Researcher: The target is the beta-ketoacyl synthase N-terminal domain-containing protein from Kribbella sandramycini: MIEVHDLIVLAEGRWPEPGDDVPPGVPGFIGSAFSPLAAAAAGRCLERTPEAAGATGIVLETAGDRDSATQVAELVAAGKRVGPLWFFQSVPNSIAGWIAARWDLRGPVVCVTDGGTDEAALLIGDGDADRVLIVQVEADQAFARIVTAGDEL

The starting minibinder is: MIYYFSFFGYTFGARLSGDKGELLEEWADKVKEKFGDELSEAEKEKVYAFLSAIPSILEEFSELMDIEEISDILSDMFDELIEENKEERERQ

Structure prediction before any mutation:
Amino acid sequence: MIEVHDLIVLAEGRWPEPGDDVPPGVPGFIGSAFSPLAAAAAGRCLERTPEAAGATGIVLETAGDRDSATQVAELVAAGKRVGPLWFFQSVPNSIAGWIAARWDLRGPVVCVTDGGTDEAALLIGDGDADRVLIVQVEADQAFARIVTAGDEL
Amino acid sequence: MIYYFSFFGYTFGARLSGDKGELLEEWADKVKEKFGDELSEAEKEKVYAFLSAIPSILEEFSELMDIEEISDILSDMFDELIEENKEERERQ
């Protein structure tokens, strides 16, 4: 294990950037803008990143798709049936797995509500990933950074 | 705690409490048994999204539903994944 005190940002991407409108759709994720925003920012960041060997993890820093999650929770509390695809789309890690498969990211998938940079540093320092894609998803925008370890001091 | 499992040439990890990691490992094993060693790109996307969703479902809904209810939902999601994949392969 290497203690990681600083991270180097290898690339960044966000959605929207100037000239952007609606993010491209993601097959199977049509219930809200959460997953398309995450995928668009992540893809843009990764396209700006040189290919590298090793494990890249994903850290989603987000409160989640609160509208979808609340709707599912309300139906469950009322004893109503909820289709399995609604559960699938209502949680943040579903899109992280999609991103991992599409971009060949072989590291851990983690979601936190805050402290995504600290979580990325722990993953790298523990040897669980060589690089981490940090995706911050908000209601109408997303930011992605891919980071790796800096100096050990 | 990060639980690791090997899946189609990948080592995939997810953050879970220790008492929930066994469920994720059971589902990873079921997916490996059902889908075998070779996946198309579309299959990989579906499978990885499914396995990644498990930690999120546990985090988001474990205070609203017990583990049996969550397992029933996962079984329904898995059945849908199998049906979609079966239809995709028949189109080839």
């Amino acid at each position: 294990m290497i203690e990681v005190h600083d991270l180097i940002v290898l690339a960044e991407g966000r959605w929207p950037e100037p000239g952007d409108d609606v993010p491209p759709g993601v097959p199977g994720f049509i219930g809200s803008a959460f997953s398309p925003l995450a995928a668009a920012a992540a893809g843009r960041c990764l396209e700006r990143t040189p290919e590298a060997a090793g494990a890249t993890g994903i850290v989603l820093e987000t409160a989640g798709d609160r509208d979808s999650a609340t709707q599912v929770a309300e139906l469950v509390a009322a004893g109503k049936r909820v289709g399995p695809l609604w559960f699938f789309q209502s949680v943040p890690n579903s899109i992280a797995g999609w991103i991992a498969a599409r971009w060949d990211l072989r590291g851990p998938v983690v979601c936190v509500t805050d402290g995504g940079t600290d979580e990325a540093a722990l993953l790298i320092g523990d040897g669980d990933a060589d690089r981490v894609l940090i995706v911050q998803v908000e209601a109408d925008q997303a930011f992605a950074r891919i980071v790796t370890a800096g100096d050990e001091l | 705690m990060i639980y690791y499992f090997s899946f189609f040439g990948y080592t995939f990890g997810a953050r879970l409490s220790g008492d929930k990691g066994e469920l994720l490992e059971e589902w990873a094993d079921k997916v490996k048994e059902k889908f075998g060693d070779e996946l198309s790109e579309a299959e990989k996307e579906k499978v990885y999204a499914f396995l990644s969703a498990i930690p999120s479902i546990l985090e988001e809904f474990s205070e609203l539903m017990d583990i049996e209810e969550i397992s029933d939902i996962l079984s329904d999601m898995f059945d849908e994944l199998i049906e979609e994949n079966k239809e995709e392969r028949e189109r080839q």

Modeller: All structures and binding outcomes here are computed predictions, and none has been measured.

Researcher: In the first round, does E45V+P55N make a stronger or weaker binder than the starting design, our reference?

Modeller: Neither; predicted binding is comparable. Glu45, in the binder's second helix, hydrogen-bonds to target Trp98 and forms a salt bridge with Arg102. Valine gives up both but packs against Trp98, Ala101 and Arg102, which may compensate. Binder position 55 only grazes target Asn93 as either proline or asparagine.

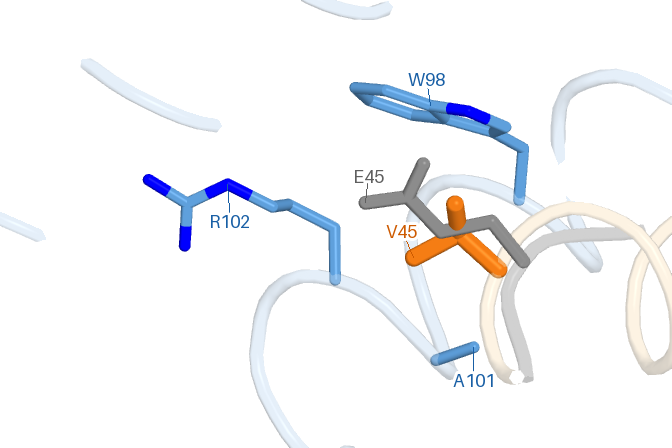
E45V beside target Trp98, Ala101 and Arg102, with the old side chain gray, the new one orange and target residues blue. These views use one predicted model apiece and draw its polar contacts as dashes; only those that persist from model to model count as bonds in the text.

Researcher: Does Y10K+A49M bind more tightly or more loosely than the reference?

Modeller: More loosely, by prediction. Tyr10, on the binder's second strand, lies against target Asp104 and Arg106 and hydrogen-bonds to Asp104, while binder Ala49 touches target Phe88. The variant has no reliable pose, so its contacts are unknown. Losing the ring or crowding the alanine's site could each be responsible.

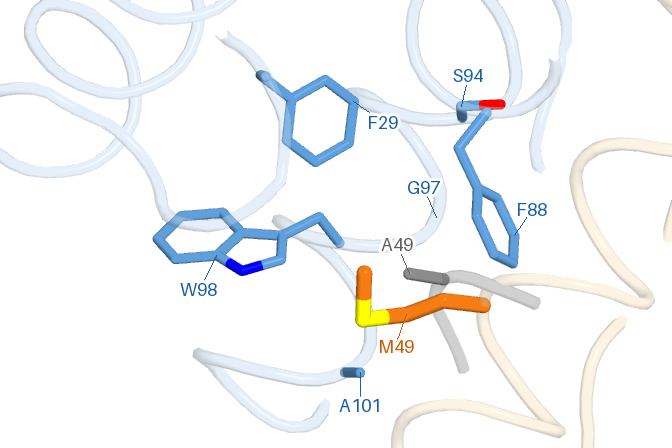
A49M with target Phe88, Ser94, Gly97 and Trp98.

Researcher: Does A49H+E60D outperform the reference?

Modeller: No, it is predicted to underperform, again without a dependable pose. Binder Glu60 pairs with target Arg66 and touches Ala69 and Val91; the shorter aspartate might not reach. Both larger residues at binder position 49 accompany a decline, suggesting limited room, though neither appears alone.

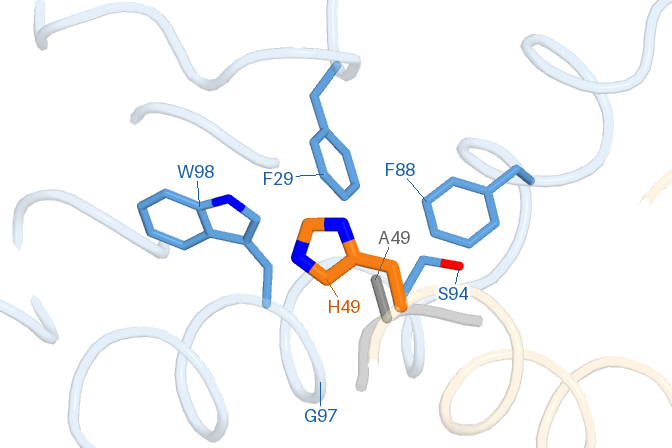
A49H with target Phe29, Phe88, Ser94 and Trp98.

Researcher: I'm deciding whether to order Y48K+P55A. Does it bind better or worse?

Modeller: Far worse in the prediction, and its placement is uncertain. Binder Tyr48 covers Gly97 and Ala101 on a target helix, a nonpolar patch that probably suits a charged lysine poorly. Pro55 contributes little contact, so I suspect the lysine, but the pair doesn't separate them.

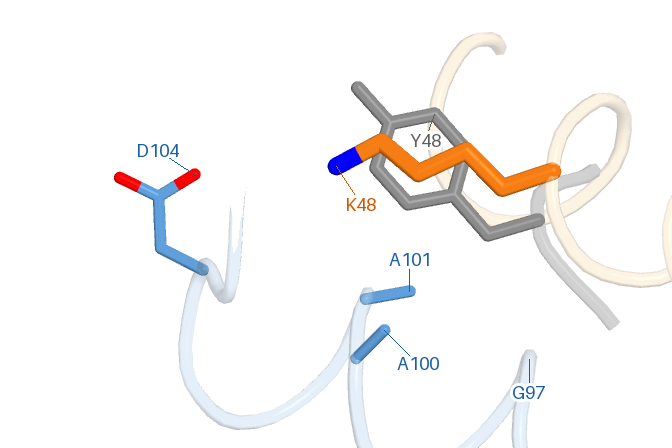
Y48K with target Gly97, Ala100, Ala101 and Asp104.

Researcher: Would you call I57M+D76L stronger or weaker?

Modeller: Neither, as modelled. Methionine at binder position 57 keeps isoleucine's contact with target Val91 and adds Phe87. Leu76, in the binder's third helix, rests on target Pro84 as aspartate does. Elsewhere, binder Glu60 loses its salt bridge to target Arg66 and binder Phe61 leaves target Ala73, perhaps cancelling any gain.

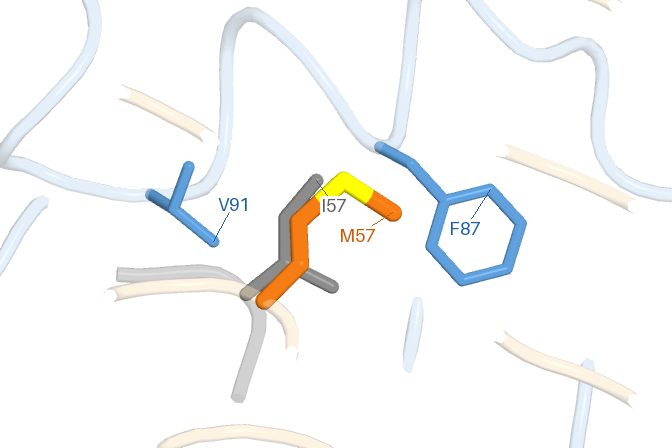
I57M with target Phe87 and Val91.

Researcher: Is binding tighter or looser with E45Q+A53R?

Modeller: It is expected to be far looser, with no trustworthy pose. Glutamine removes the charge that pairs with target Arg102, but the earlier Val45 variant tolerates that loss. Suspicion therefore falls on binder position 53, where alanine sits against target Phe88 and Ser94 and a long, charged arginine may not fit.

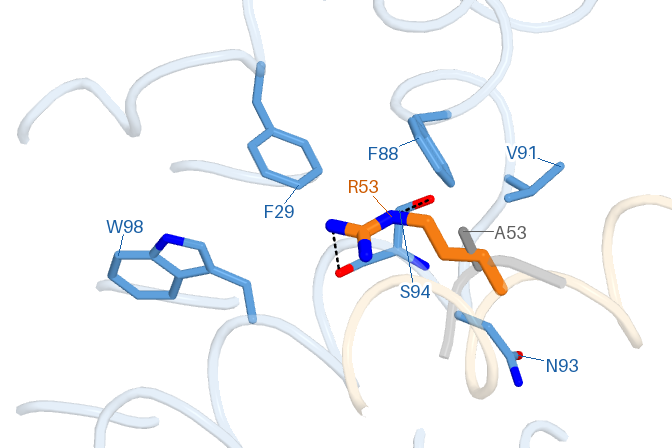
A53R with target Phe88, Val91, Asn93 and Ser94.

Researcher: Does G13L+M65L beat the reference?

Modeller: No, they are predicted to perform alike. Binder Gly13 makes a backbone hydrogen bond with Val109 on a target strand; leucine instead packs against Pro108 and Val110. In a binder loop, Leu65 keeps methionine's contact with target Val76 but loses Phe87. Binder Tyr10 gains packing while Glu45 loses its hydrogen bond, so the changes may balance out.

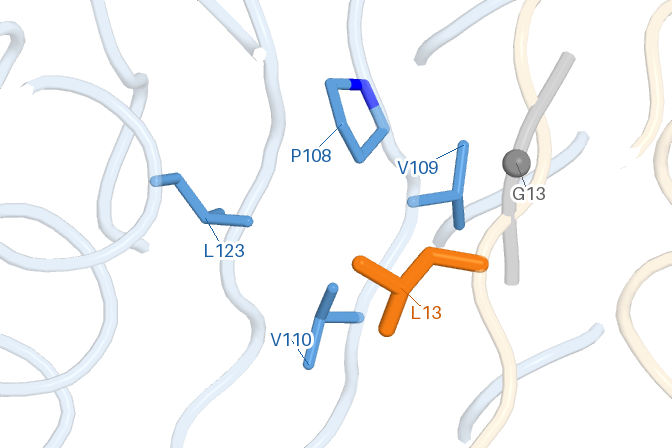
G13L with target Pro108, Val109 and Val110.

Researcher: If I order Y48W+S52E, should I expect better or worse binding?

Modeller: Worse; predicted binding drops, and no pose is convincing. In the reference, binder Tyr48 lies on target Gly97 and Ala101, and Ser52 on Asn93. Both replacements are larger and could hold the helices apart, but I can't assign the loss to either.

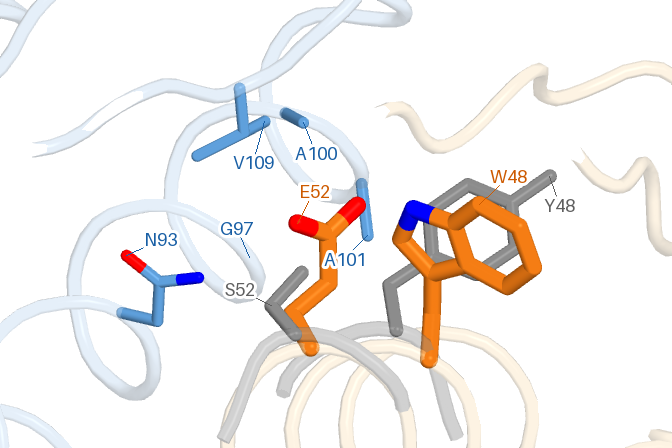
S52E and Y48W with target Asn93, Gly97, Ala100 and Ala101.

Researcher: Does E80F alone give a stronger or weaker binder?

Modeller: Neither; computed binding is comparable. Glu80, in the binder's third helix, touches target Pro84. Phenylalanine also reaches Leu85, a suitable nonpolar partner, but binder Ala53 loses contact with target Phe88. The extra hydrophobic surface brings no apparent net benefit.

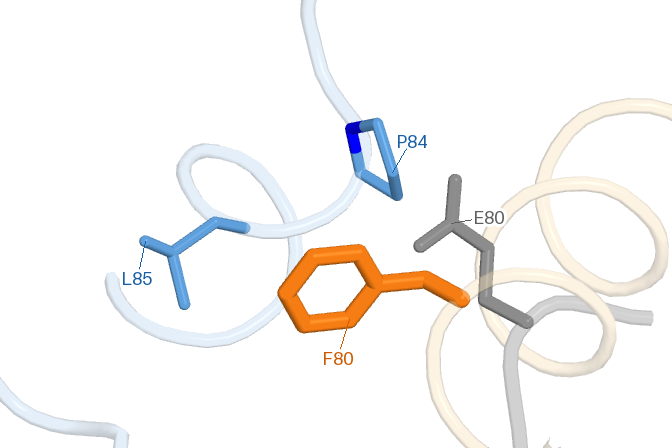
E80F with target Pro84 and Leu85.

Researcher: Does S56G bind more tightly or more loosely?

Modeller: Far more tightly in the prediction, so it becomes the reference. Ser56, in the binder's second helix, packs against target Val91 and Asn93 and hydrogen-bonds to the Asn93 backbone. Glycine scarcely touches either. Binder Gly9 and Glu45 also lose hydrogen bonds, and Ser52 loses its packing. The contacts don't explain the gain. Removing the side chain may relieve crowding against this target loop, but that is an inference.

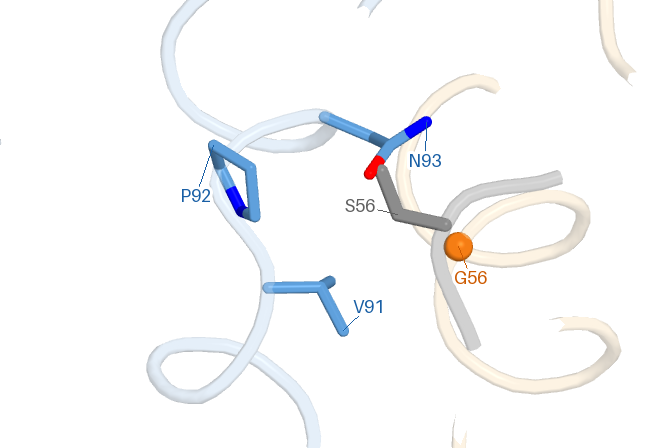
S56G with target Val91, Pro92 and Asn93.

Researcher: Does adding P55D outperform this new reference?

Modeller: No, the two are modelled as alike. Aspartate, like proline, only brushes target Asn93. Binder Tyr48 and Ser52 gain some packing, while binder Phe12 loses target Val109. Replacing a helical proline might seem helpful, but this position appears peripheral to binding.

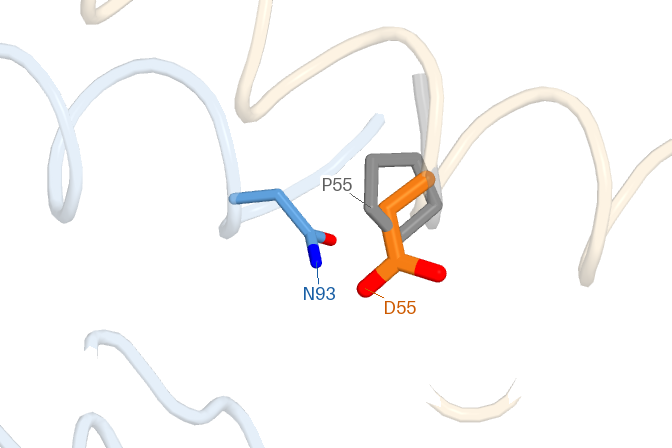
P55D with target Asn93.

Researcher: Would I2R+I57L be a better or worse design to order?

Modeller: Neither; predicted binding is about the same. Ile2, near the binder's N-terminus, hardly meets the target, whereas arginine forms salt bridges with target Glu119 and Asp126 and packs against Val110 and Leu123. Binder Leu57 adds target Phe88 to isoleucine's Phe87 and Val91. The extra contacts bring no clear gain, perhaps partly because water competes for exposed charges.

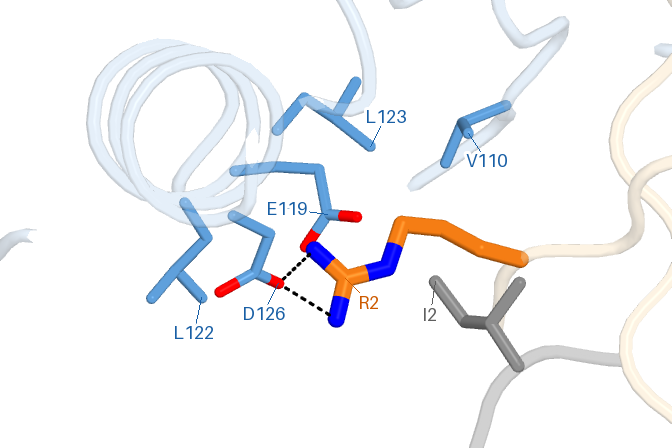
I2R with target Val110, Glu119, Leu123 and Asp126.

Researcher: Is K46R+F61Y stronger or weaker?

Modeller: Stronger, by prediction, and both mutations carry forward. Binder Tyr61 keeps phenylalanine's packing on target Val72 and Phe87, gives up Ala73, and adds a hydrogen bond to Ser90. Binder position 46 has no consistent target contact with either residue. Elsewhere, binder Glu80 gains target Leu85 and binder Glu45 loses its salt bridge. The new hydroxyl is the likelier cause, though it isn't tested alone.

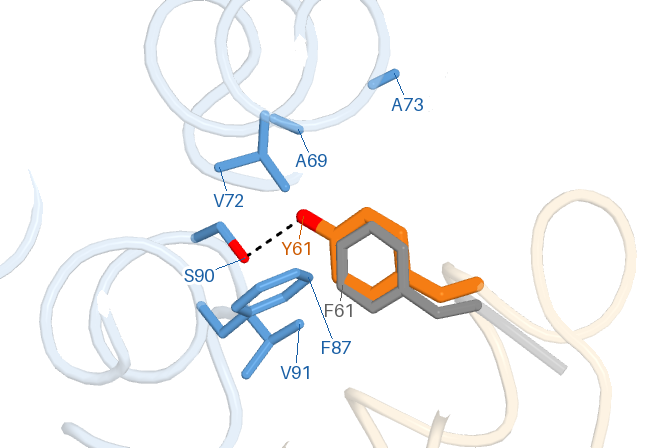
F61Y with target Val72, Ala73, Phe87 and Ser90.

Researcher: Does Y10F tighten or loosen binding?

Modeller: Neither; it is expected to bind about as well as the reference. Without its hydroxyl, the binder's ring loses the hydrogen bond to target Asp104, along with contacts to Ala100 and Leu105, but stays against Ala101, Asp104 and Arg106. That suggests the hydroxyl is dispensable.

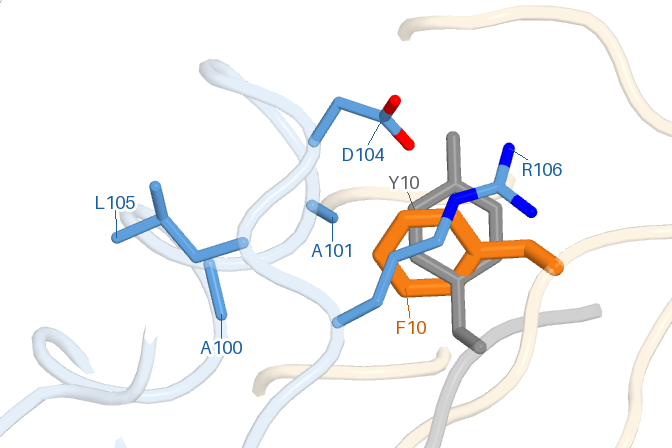
Y10F with target Ala101, Asp104 and Arg106, the old binder laid onto the new pose.

Researcher: Does Y48I+D76E outperform the reference?

Modeller: Yes, it is predicted to, and both mutations are kept. Binder Tyr48 now touches only target Ala101, whereas isoleucine covers Gly97 too. Given the lysine and tryptophan variants, a compact hydrophobe may fit best here. Binder Glu76 keeps target Pro84 and, being longer than aspartate, reaches Arg81 for a salt bridge. Binder Glu45 also regains its bridge to target Arg102. Either mutation, or both, could account for the improvement.

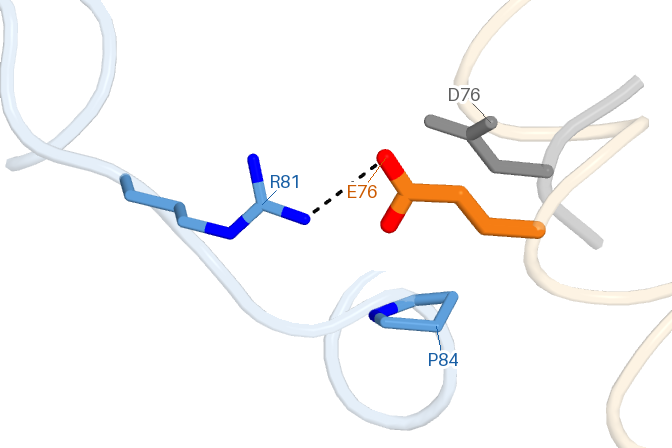
D76E with target Arg81 and Pro84.

Researcher: Which design is best overall?

Modeller: The one carrying K46R+Y48I+S56G+F61Y+D76E, predicted to bind far better than the start, with a confidently modelled interface: MIYYFSFFGYTFGARLSGDKGELLEEWADKVKEKFGDELSEAEKERVIAFLSAIPGILEEYSELMDIEEISDILSEMFDELIEENKEERERQ

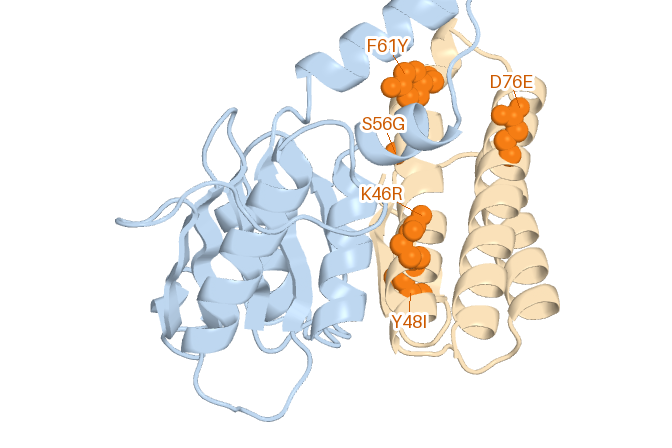
The final complex, with the target pale blue, the binder pale orange and side chains that differ from the start as orange spheres.

Researcher: What does this target want from a binder?

Modeller: The predictions favor a binder helix with small residues facing the target: glycine at 56, the clearest single gain, and probably alanine at 49 and 53. Around them, they favor a compact hydrophobe at 48 over target Gly97 and Ala101, and nonpolar residues at 57, 65, 73 and 77 around target Phe87, Phe88 and Val91. Tyrosine at binder position 61 combines packing with a hydrogen bond to target Ser90.

The binder's second strand pairs with target Val109 through its backbone and accepts either tyrosine or phenylalanine at 10. Binder glutamates at 45, 60 and 76 meet target Arg102, Arg66 and Arg81, though individual salt bridges seem expendable.

The predictions argue against bulk at binder positions 49, 52 and 53, lysine at 10 or 48, tryptophan at 48 and possibly a shorter acid at 60, although all of that evidence comes from paired mutations. Extra contacts at binder positions 2 and 80 bring no clear predicted benefit.